# Reading a nanobody interface with a Tlde1 domain

The starting design is a nanobody modelled against a Tlde1 domain-containing protein from the Burkholderia cepacia complex. Its three binding loops (the CDRs) and part of its framework sit against a target helix and nearby loops.

Target sequence: MPWQYSQKTGRLTHDADPVVEHGYSGRAAGKNNPDMQDQLGLGPIPTGSYTISTPFEHSQAGAYTMRLTPDADTDTHRRTGFLIHADDPAHPGPISDGCIVVDRRVCKRIWRSLDQQLNVVA

Starting design: EVQLVESGGGLVQPGGSLTLSCAASGFTFSDNIMAWYRQAPGKKRELVAGVDDGGNIFYMDSVKGRFTISRDNAKNSVYLQMNSLRAEDTAVYYCAAATDRGIAKLYWGQGTLVTVSS

A model of the two together, with the target as the first chain:
Amino acid sequence: MPWQYSQKTGRLTHDADPVVEHGYSGRAAGKNNPDMQDQLGLGPIPTGSYTISTPFEHSQAGAYTMRLTPDADTDTHRRTGFLIHADDPAHPGPISDGCIVVDRRVCKRIWRSLDQQLNVVA
Amino acid sequence: EVQLVESGGGLVQPGGSLTLSCAASGFTFSDNIMAWYRQAPGKKRELVAGVDDGGNIFYMDSVKGRFTISRDNAKNSVYLQMNSLRAEDTAVYYCAAATDRGIAKLYWGQGTLVTVSS
Repeated sequence: MPWQYSQKTGRLTHDADPVVEHGYSGRAAGKNNPDMQDQLGLGPIPTGSYTISTPFEHSQAGAYTMRLTPDADTDTHRRTGFLIHADDPAHPGPISDGCIVVDRRVCKRIWRSLDQQLNVVA
Repeated sequence: EVQLVESGGGLVQPGGSLTLSCAASGFTFSDNIMAWYRQAPGKKRELVAGVDDGGNIFYMDSVKGRFTISRDNAKNSVYLQMNSLRAEDTAVYYCAAATDRGIAKLYWGQGTLVTVSS
């Protein structure tokens, strides 16, 4: 039942729902690039399992920003601060290292599913 | 004050059935997504089933076909009918309520223990 995010394709899916959402993670050459997942500040969110927080209001990303906490066996390559948040035209791009950036509608959909589990795959 | 009170937990043999109930107060029940979560010892709390304010229902894969969630807005209550119970269903079951009207919040009950053992 967990949410699943693909680093390479940006596909975001939830098990039983046929609707496929899209986002991106990483910057510049690291954007959507699994080969750079160990690169601080550039790579996408590393593969592994994460817990999605309840949403909060972020001063730049706005409503429905959620923290992504790596599970104990997820190797983040010492990277921290992962979020899933909306793409804001005034502040485009990820607001922290390795964030997943999606439309705000997608953030709200994640919250309303009440499924707090996320798997990141290549 | 938001209150969610679970009942109906207990000891049951494999293959048995239980009905969990959750009585809610202190908020506009019909406007909220209602859900059941469970937590086994040493494991993370996981979503089991939910029903949103529009009546859309969702289940985790391992309980599909065995569990049925329902809500009764007139009684401010949500139910989980659990059939064909298995040992891996043993957990504390929590009622939860969520709103996205205004500030998003998630409210929890105190939990009711379900033990499936022969």

All structures and binding outcomes here are predictions, with no affinity measurements behind them. Numbering is sequential along each chain and follows no antibody scheme.

Binder D52, D53 and D100 form salt bridges with target R112, and D100 also reaches target K108 and Y64. Binder I33, L47, A98, A104 and L106 cover a hydrophobic patch around target W111 and L114. In the framework, Y37 hydrogen bonds to the backbone of target L114, K44 pairs with target D71, and D61 lies near the like-charged target D15.

Every substitution is in the binder, and each mutant is built from and compared with the best design so far.

## 1. What does Y59G + A98S do?

Prediction: The effect is strongly negative. Y59 in CDR2 has no steady target contact, while A98 in CDR3 rests against target W111 and L114. The mutant cannot be placed reliably. Glycine may loosen the backbone, or serine's hydroxyl may suit the hydrophobic patch poorly.

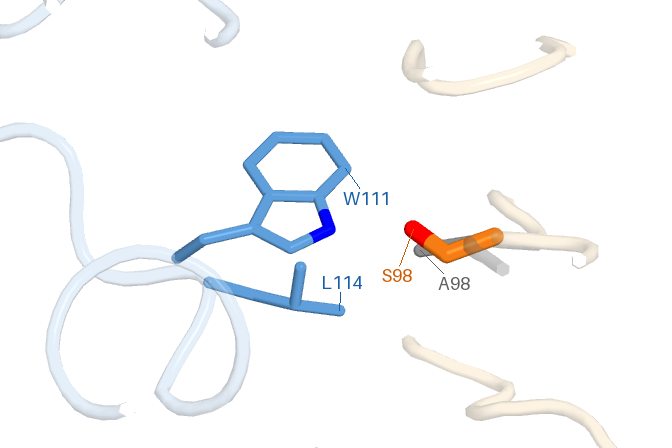
A98S is overlaid on the earlier pose, with the old side chain gray, the new one orange, and target W111 and L114 blue. Each close-up shows one of several predicted models, with close polar atoms joined by dashes; a bond that most other predictions lack is treated as absent in the text.

## 2. How does Y59R fare?

Prediction: Modelled affinity decreases, and the binding pose becomes uncertain. The tyrosine has no lasting target contact to lose, so contacts do not explain the result.

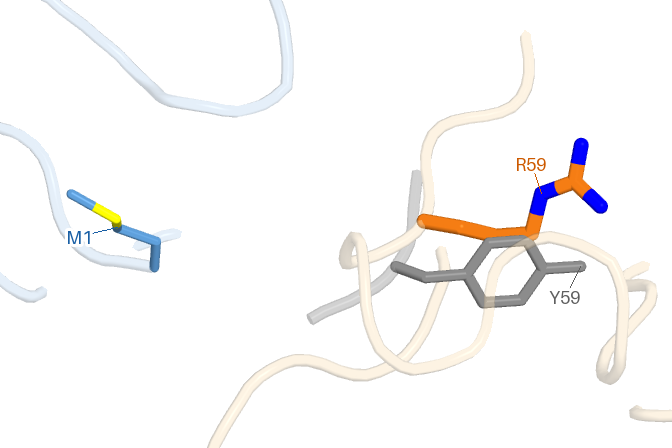
Y59R is shown with target M1.

## 3. What happens with F58L + Y59W?

Prediction: A large decrease in affinity is expected. F58 in CDR2 lies against target S113 beforehand, and no dependable pose emerges afterwards. Losing its flat ring, adding bulk next door, or both could be responsible.

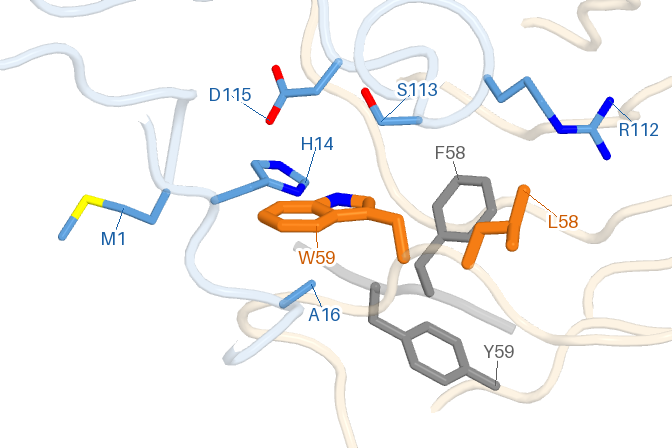
F58L + Y59W appears with target M1, H14, A16, R112, S113 and D115.

## 4. What is the effect of A104P?

Prediction: The effect is positive, and A104P is carried forward. This CDR3 alanine touches target P55 and W111. Proline keeps both contacts and also reaches target Y64. Its ring offers more nonpolar surface and restricts the backbone, either of which may help seat the loop.

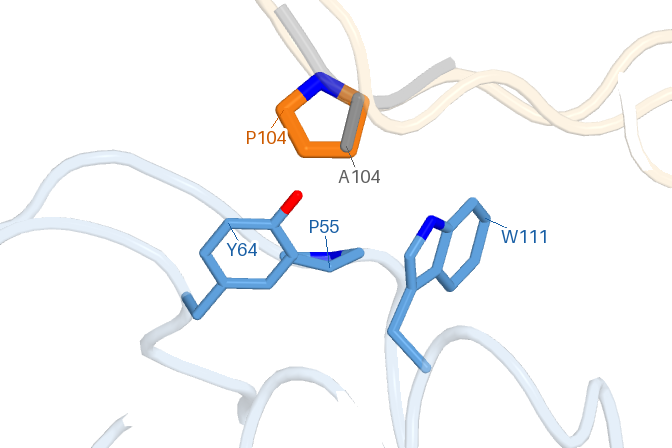
A104P is shown beside target P55, Y64 and W111.

## 5. How does A98Q compare?

Prediction: Computed affinity decreases sharply. Alanine's methyl group fits against target W111 and L114, whereas the glutamine mutant has no clear placement. A long, polar side chain probably needs more room and more hydrogen bond partners than this spot offers.

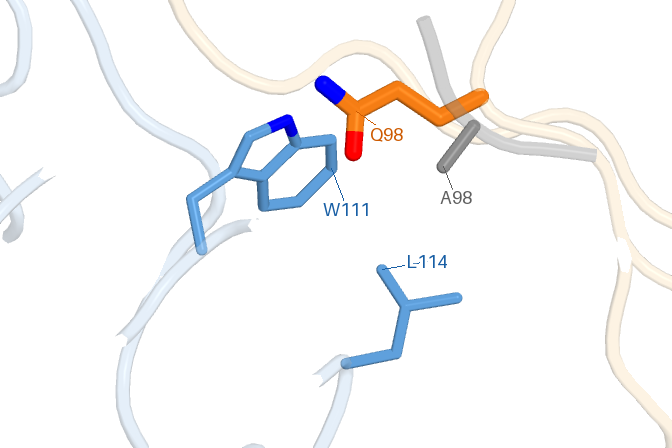
A98Q is overlaid on the earlier pose beside target W111 and L114.

## 6. What about T99F + L106T?

Prediction: This CDR3 pair has a strongly negative effect. T99 makes a backbone hydrogen bond to target W111, and L106 grazes target T54, W111 and Q116. The mutant's pose is unresolved. Phenylalanine may crowd the loop, or threonine may give too little hydrophobic cover.

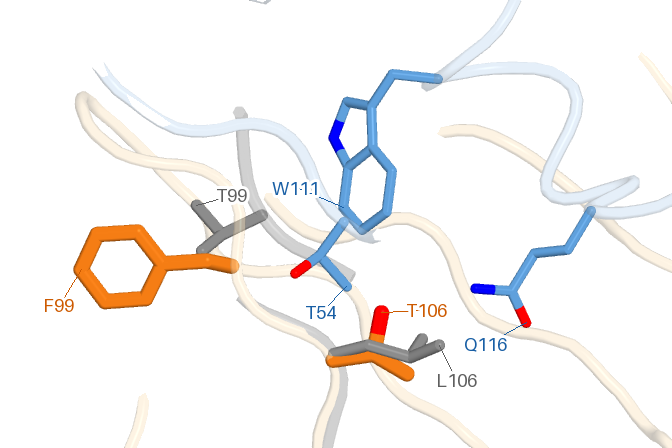
T99F + L106T is overlaid on the earlier pose with target T54, W111 and Q116.

## 7. What follows from D100R + P104T?

Prediction: Expected affinity decreases greatly. In CDR3, D100 pairs with target R112 and makes a backbone hydrogen bond to target Y64, while P104 meets target P55, Y64 and W111. No reliable pose remains. Repulsion between arginines is a plausible cause, but the proline ring disappears at the same time.

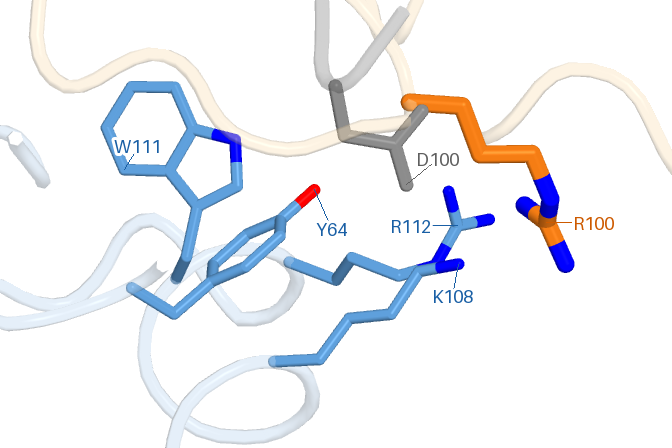
D100R is overlaid on the earlier pose near target Y64, K108, W111 and R112.

## 8. What does I33W do?

Prediction: The effect is large and negative. I33 in CDR1 nestles against target R112 and L114, and with tryptophan there the nanobody cannot be positioned with confidence. The double ring is probably too bulky for the space.

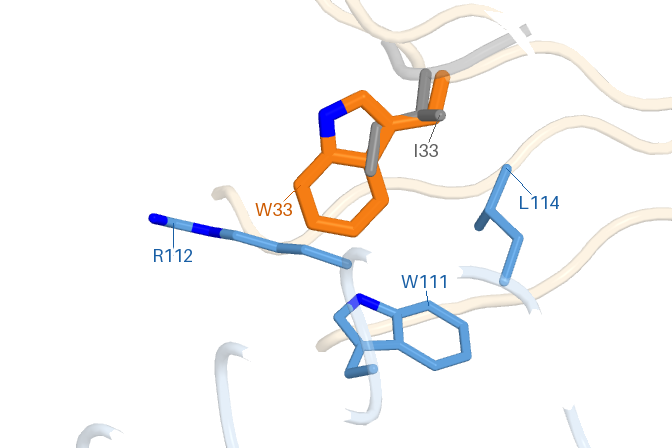
I33W appears with target W111, R112 and L114.

## 9. How does I33V + R101T fare?

Prediction: Modelled affinity decreases. The smaller valine still touches target R112 and L114, and CDR3 position 101 has no steady contact before or after. However, the pose shifts. Binder D100 gains a hydrogen bond to target Y64, but binder Y37 and T99 lose theirs to target L114 and W111, and binder K44 loses its salt bridge to target D71. Either substitution could drive the movement.

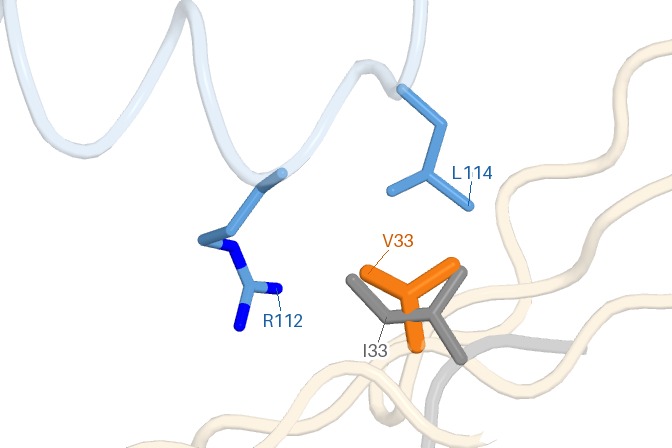
I33V is shown beside target R112 and L114.

## 10. What happens with Y59W alone?

Prediction: The effect is negative. In the best design so far, Y59 just brushes target M1, while tryptophan finds no steady partner. Binder F58 gains contact with target L114, and binder D100 stops resting against target Y64, so the cost may be indirect.

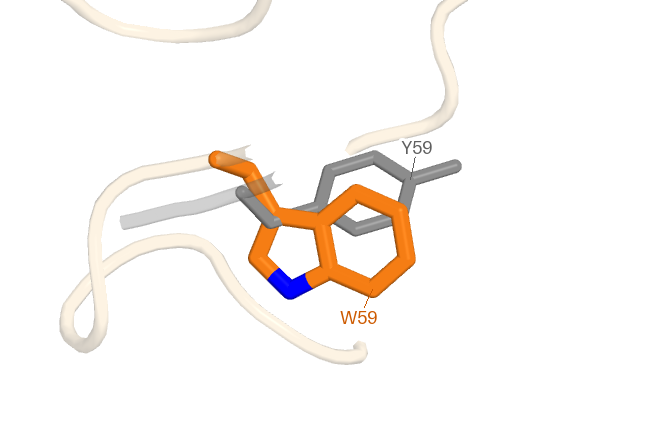
Y59W is shown with no target residue close enough to draw.

## 11. How does P104F compare?

Prediction: A steep decrease in affinity is computed. Proline fits against target P55, Y64 and W111, but phenylalanine leaves the pose in doubt. Since alanine also fits here, compactness seems to matter more than hydrophobicity alone.

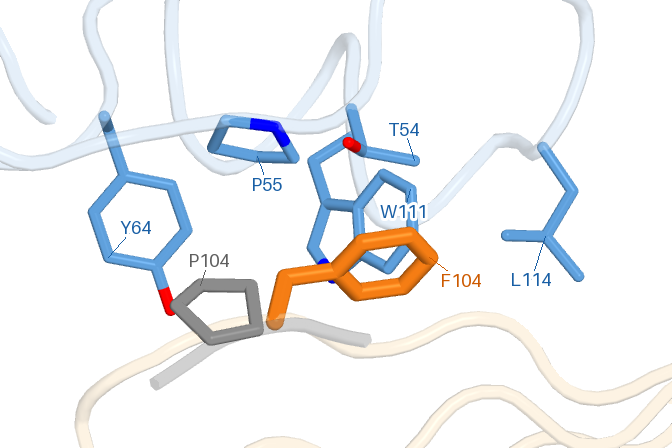
P104F is overlaid on the earlier pose with target T54, P55, Y64, W111 and L114.

## 12. What is the effect of F58Y?

Prediction: Expected affinity decreases. With a hydroxyl added, the ring trades its contact with target S113 for one with target H14. Binder D100 gains a different hydrogen bond to target Y64 but loses its backbone bond and packing there. The hydroxyl may nudge the interface into a poorer fit.

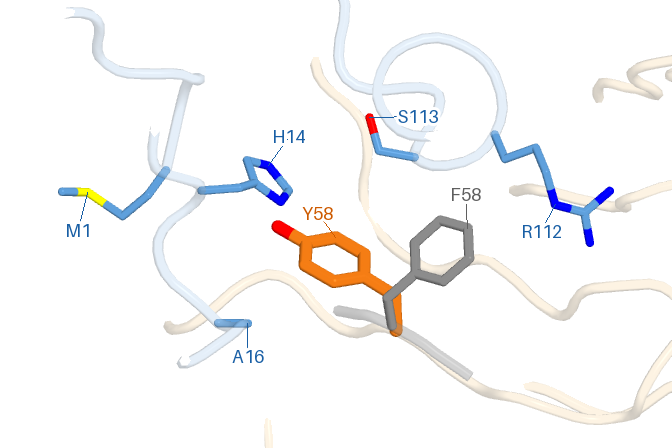
F58Y appears with target M1, H14, A16, R112 and S113.

## 13. What about F58L + A98V?

Prediction: Together they have a strongly negative effect. F58 meets target S113, and A98 meets target W111 and L114, but the mutant has no trustworthy placement. Both new residues are hydrophobic, which suggests a problem of shape: a missing ring, an added branch, or both.

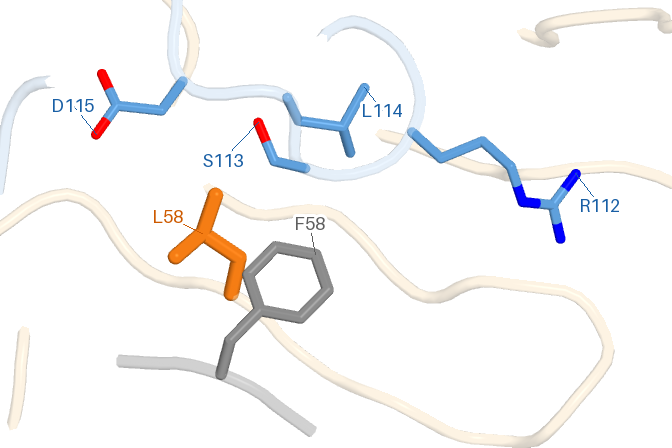
F58L is shown with target R112, S113, L114 and D115.

## 14. What does I57P + Y59R do?

Prediction: Modelled affinity increases, and both CDR2 substitutions join A104P in the best design so far. Position 57 has no steady target contact before or after, and arginine loses the tyrosine's faint touch on target M1. Binder D100 gains a hydrogen bond to target Y64, while binder D52 loses its salt bridge to target R112.

These contacts do not clearly explain the gain. Y59R alone is unfavorable in the starting design, so its effect may depend on the prolines now present, or I57P may outweigh its cost.

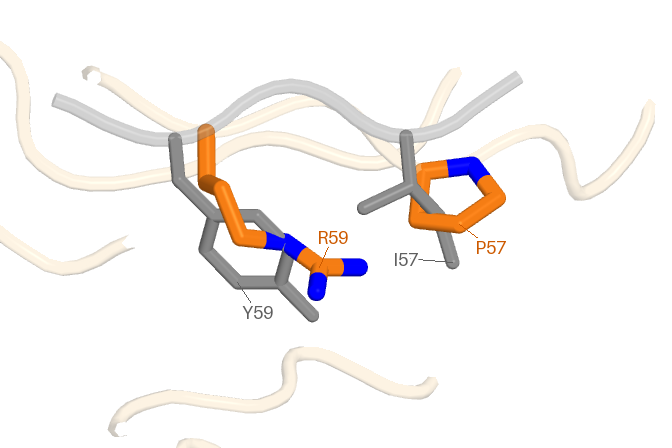
I57P + Y59R is shown with no target residue near enough to draw.

## 15. How does D53K + D100N fare?

Prediction: Computed affinity decreases steeply. D53 in CDR2 and D100 in CDR3 both form salt bridges with target R112, and D100 also hydrogen bonds to target Y64. The mutant yields no convincing pose. Reversing one charge and removing the other probably leaves the target arginine poorly matched, though their shares cannot be separated.

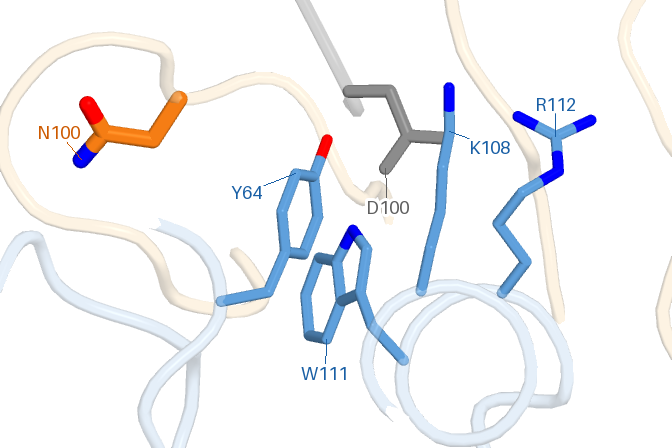
D100N is overlaid on the earlier pose near target Y64, K108, W111 and R112.

## 16. What happens with D53E?

Prediction: The effect is strongly positive, and D53E is carried forward. Glutamate keeps the salt bridge to target R112 with a side chain one carbon longer. In the framework, M60 now touches target H14 and D15, and D61 exchanges its like-charge encounter with target D15 for a backbone hydrogen bond. Binder T99 loses its backbone bond to target W111, and binder P104 loses contact with target Y64. The extra reach may let the framework settle more favorably while the charges stay paired.

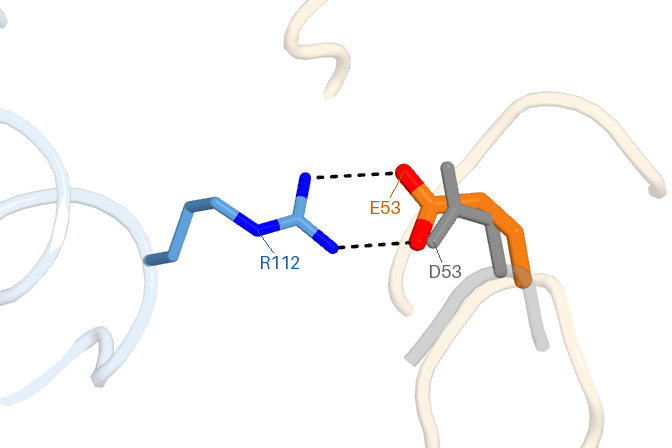
D53E is shown beside target R112.

## 17. What follows from M34L + R59Y?

Prediction: Expected affinity decreases. Position 34 in CDR1 has no steady target contact either way, and position 59 goes from grazing target D15 to grazing target A16. Binder P104 regains target Y64, but binder M60 loses target D15. Binder D61 gives up its bond to target D15 and its contact with target A16, and the like charges are close again. That framework disruption may explain the result, although neither substitution is isolated.

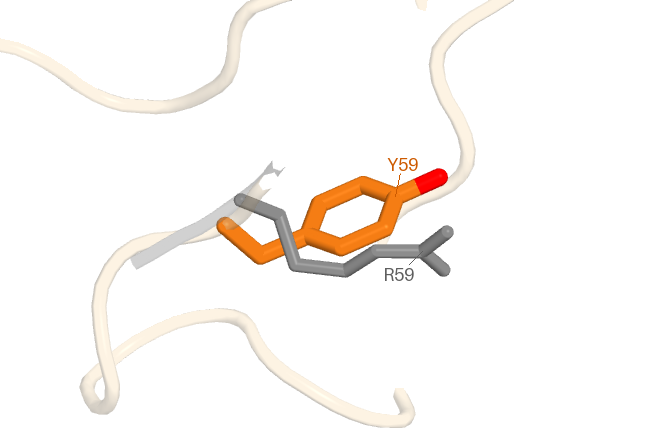
R59Y is shown with no target residue within drawing range.

## 18. How does F58S compare?

Prediction: The effect is strongly negative. F58 now only skims target R112 and S113. Serine makes no steady contact, while binder M60 picks up target M1. Such small changes do not account for the size of the drop, so the ring may also support the binder's own shape.

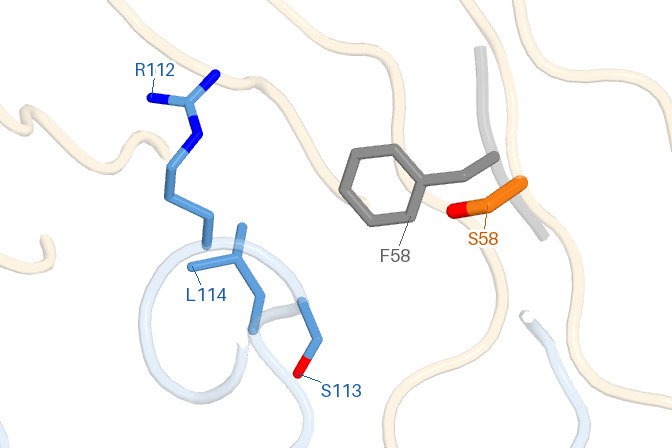
F58S appears with target R112, S113 and L114.

## What this target wants from a binder

The best design overall carries D53E + I57P + Y59R + A104P. Its interface is modelled with confidence, and its predicted affinity increases greatly over the start.

Final design: EVQLVESGGGLVQPGGSLTLSCAASGFTFSDNIMAWYRQAPGKKRELVAGVDEGGNPFRMDSVKGRFTISRDNAKNSVYLQMNSLRAEDTAVYYCAAATDRGIPKLYWGQGTLVTVSS

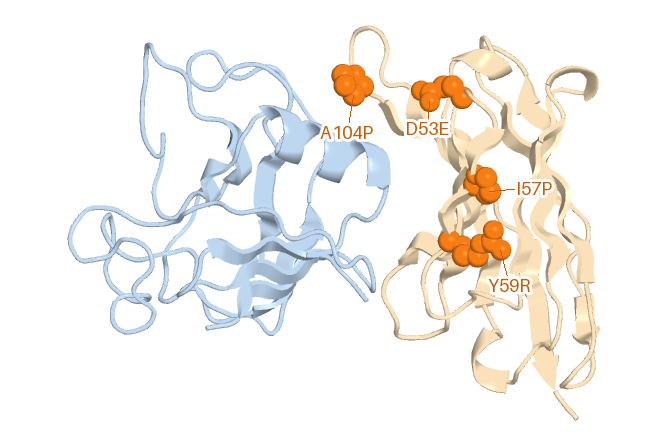
The final complex shows the target in pale blue and the binder in pale orange, with side chains that differ from the start as orange spheres.

The predictions favor acidic side chains around target R112: glutamate at binder position 53 and aspartate at 100, which in the final design also hydrogen bonds to target Y64 and W111. Around target W111 and L114, they favor modestly sized nonpolar residues, namely binder I33, A98 and P104.

The framework carries the rest of the modelled interface. Binder Y37 and L47 meet target L114, binder K44 engages target T51 and D71, and binder M60 and D61 sit along target H14 to A16. In CDR2, the predictions prefer phenylalanine at 58, flanked by P57 and R59 as a pair, despite little direct contact.

The predictions argue against bulky rings at binder positions 33 and 104, a long polar side chain at 98, replacing F58, and removing the acidic pair that faces target R112.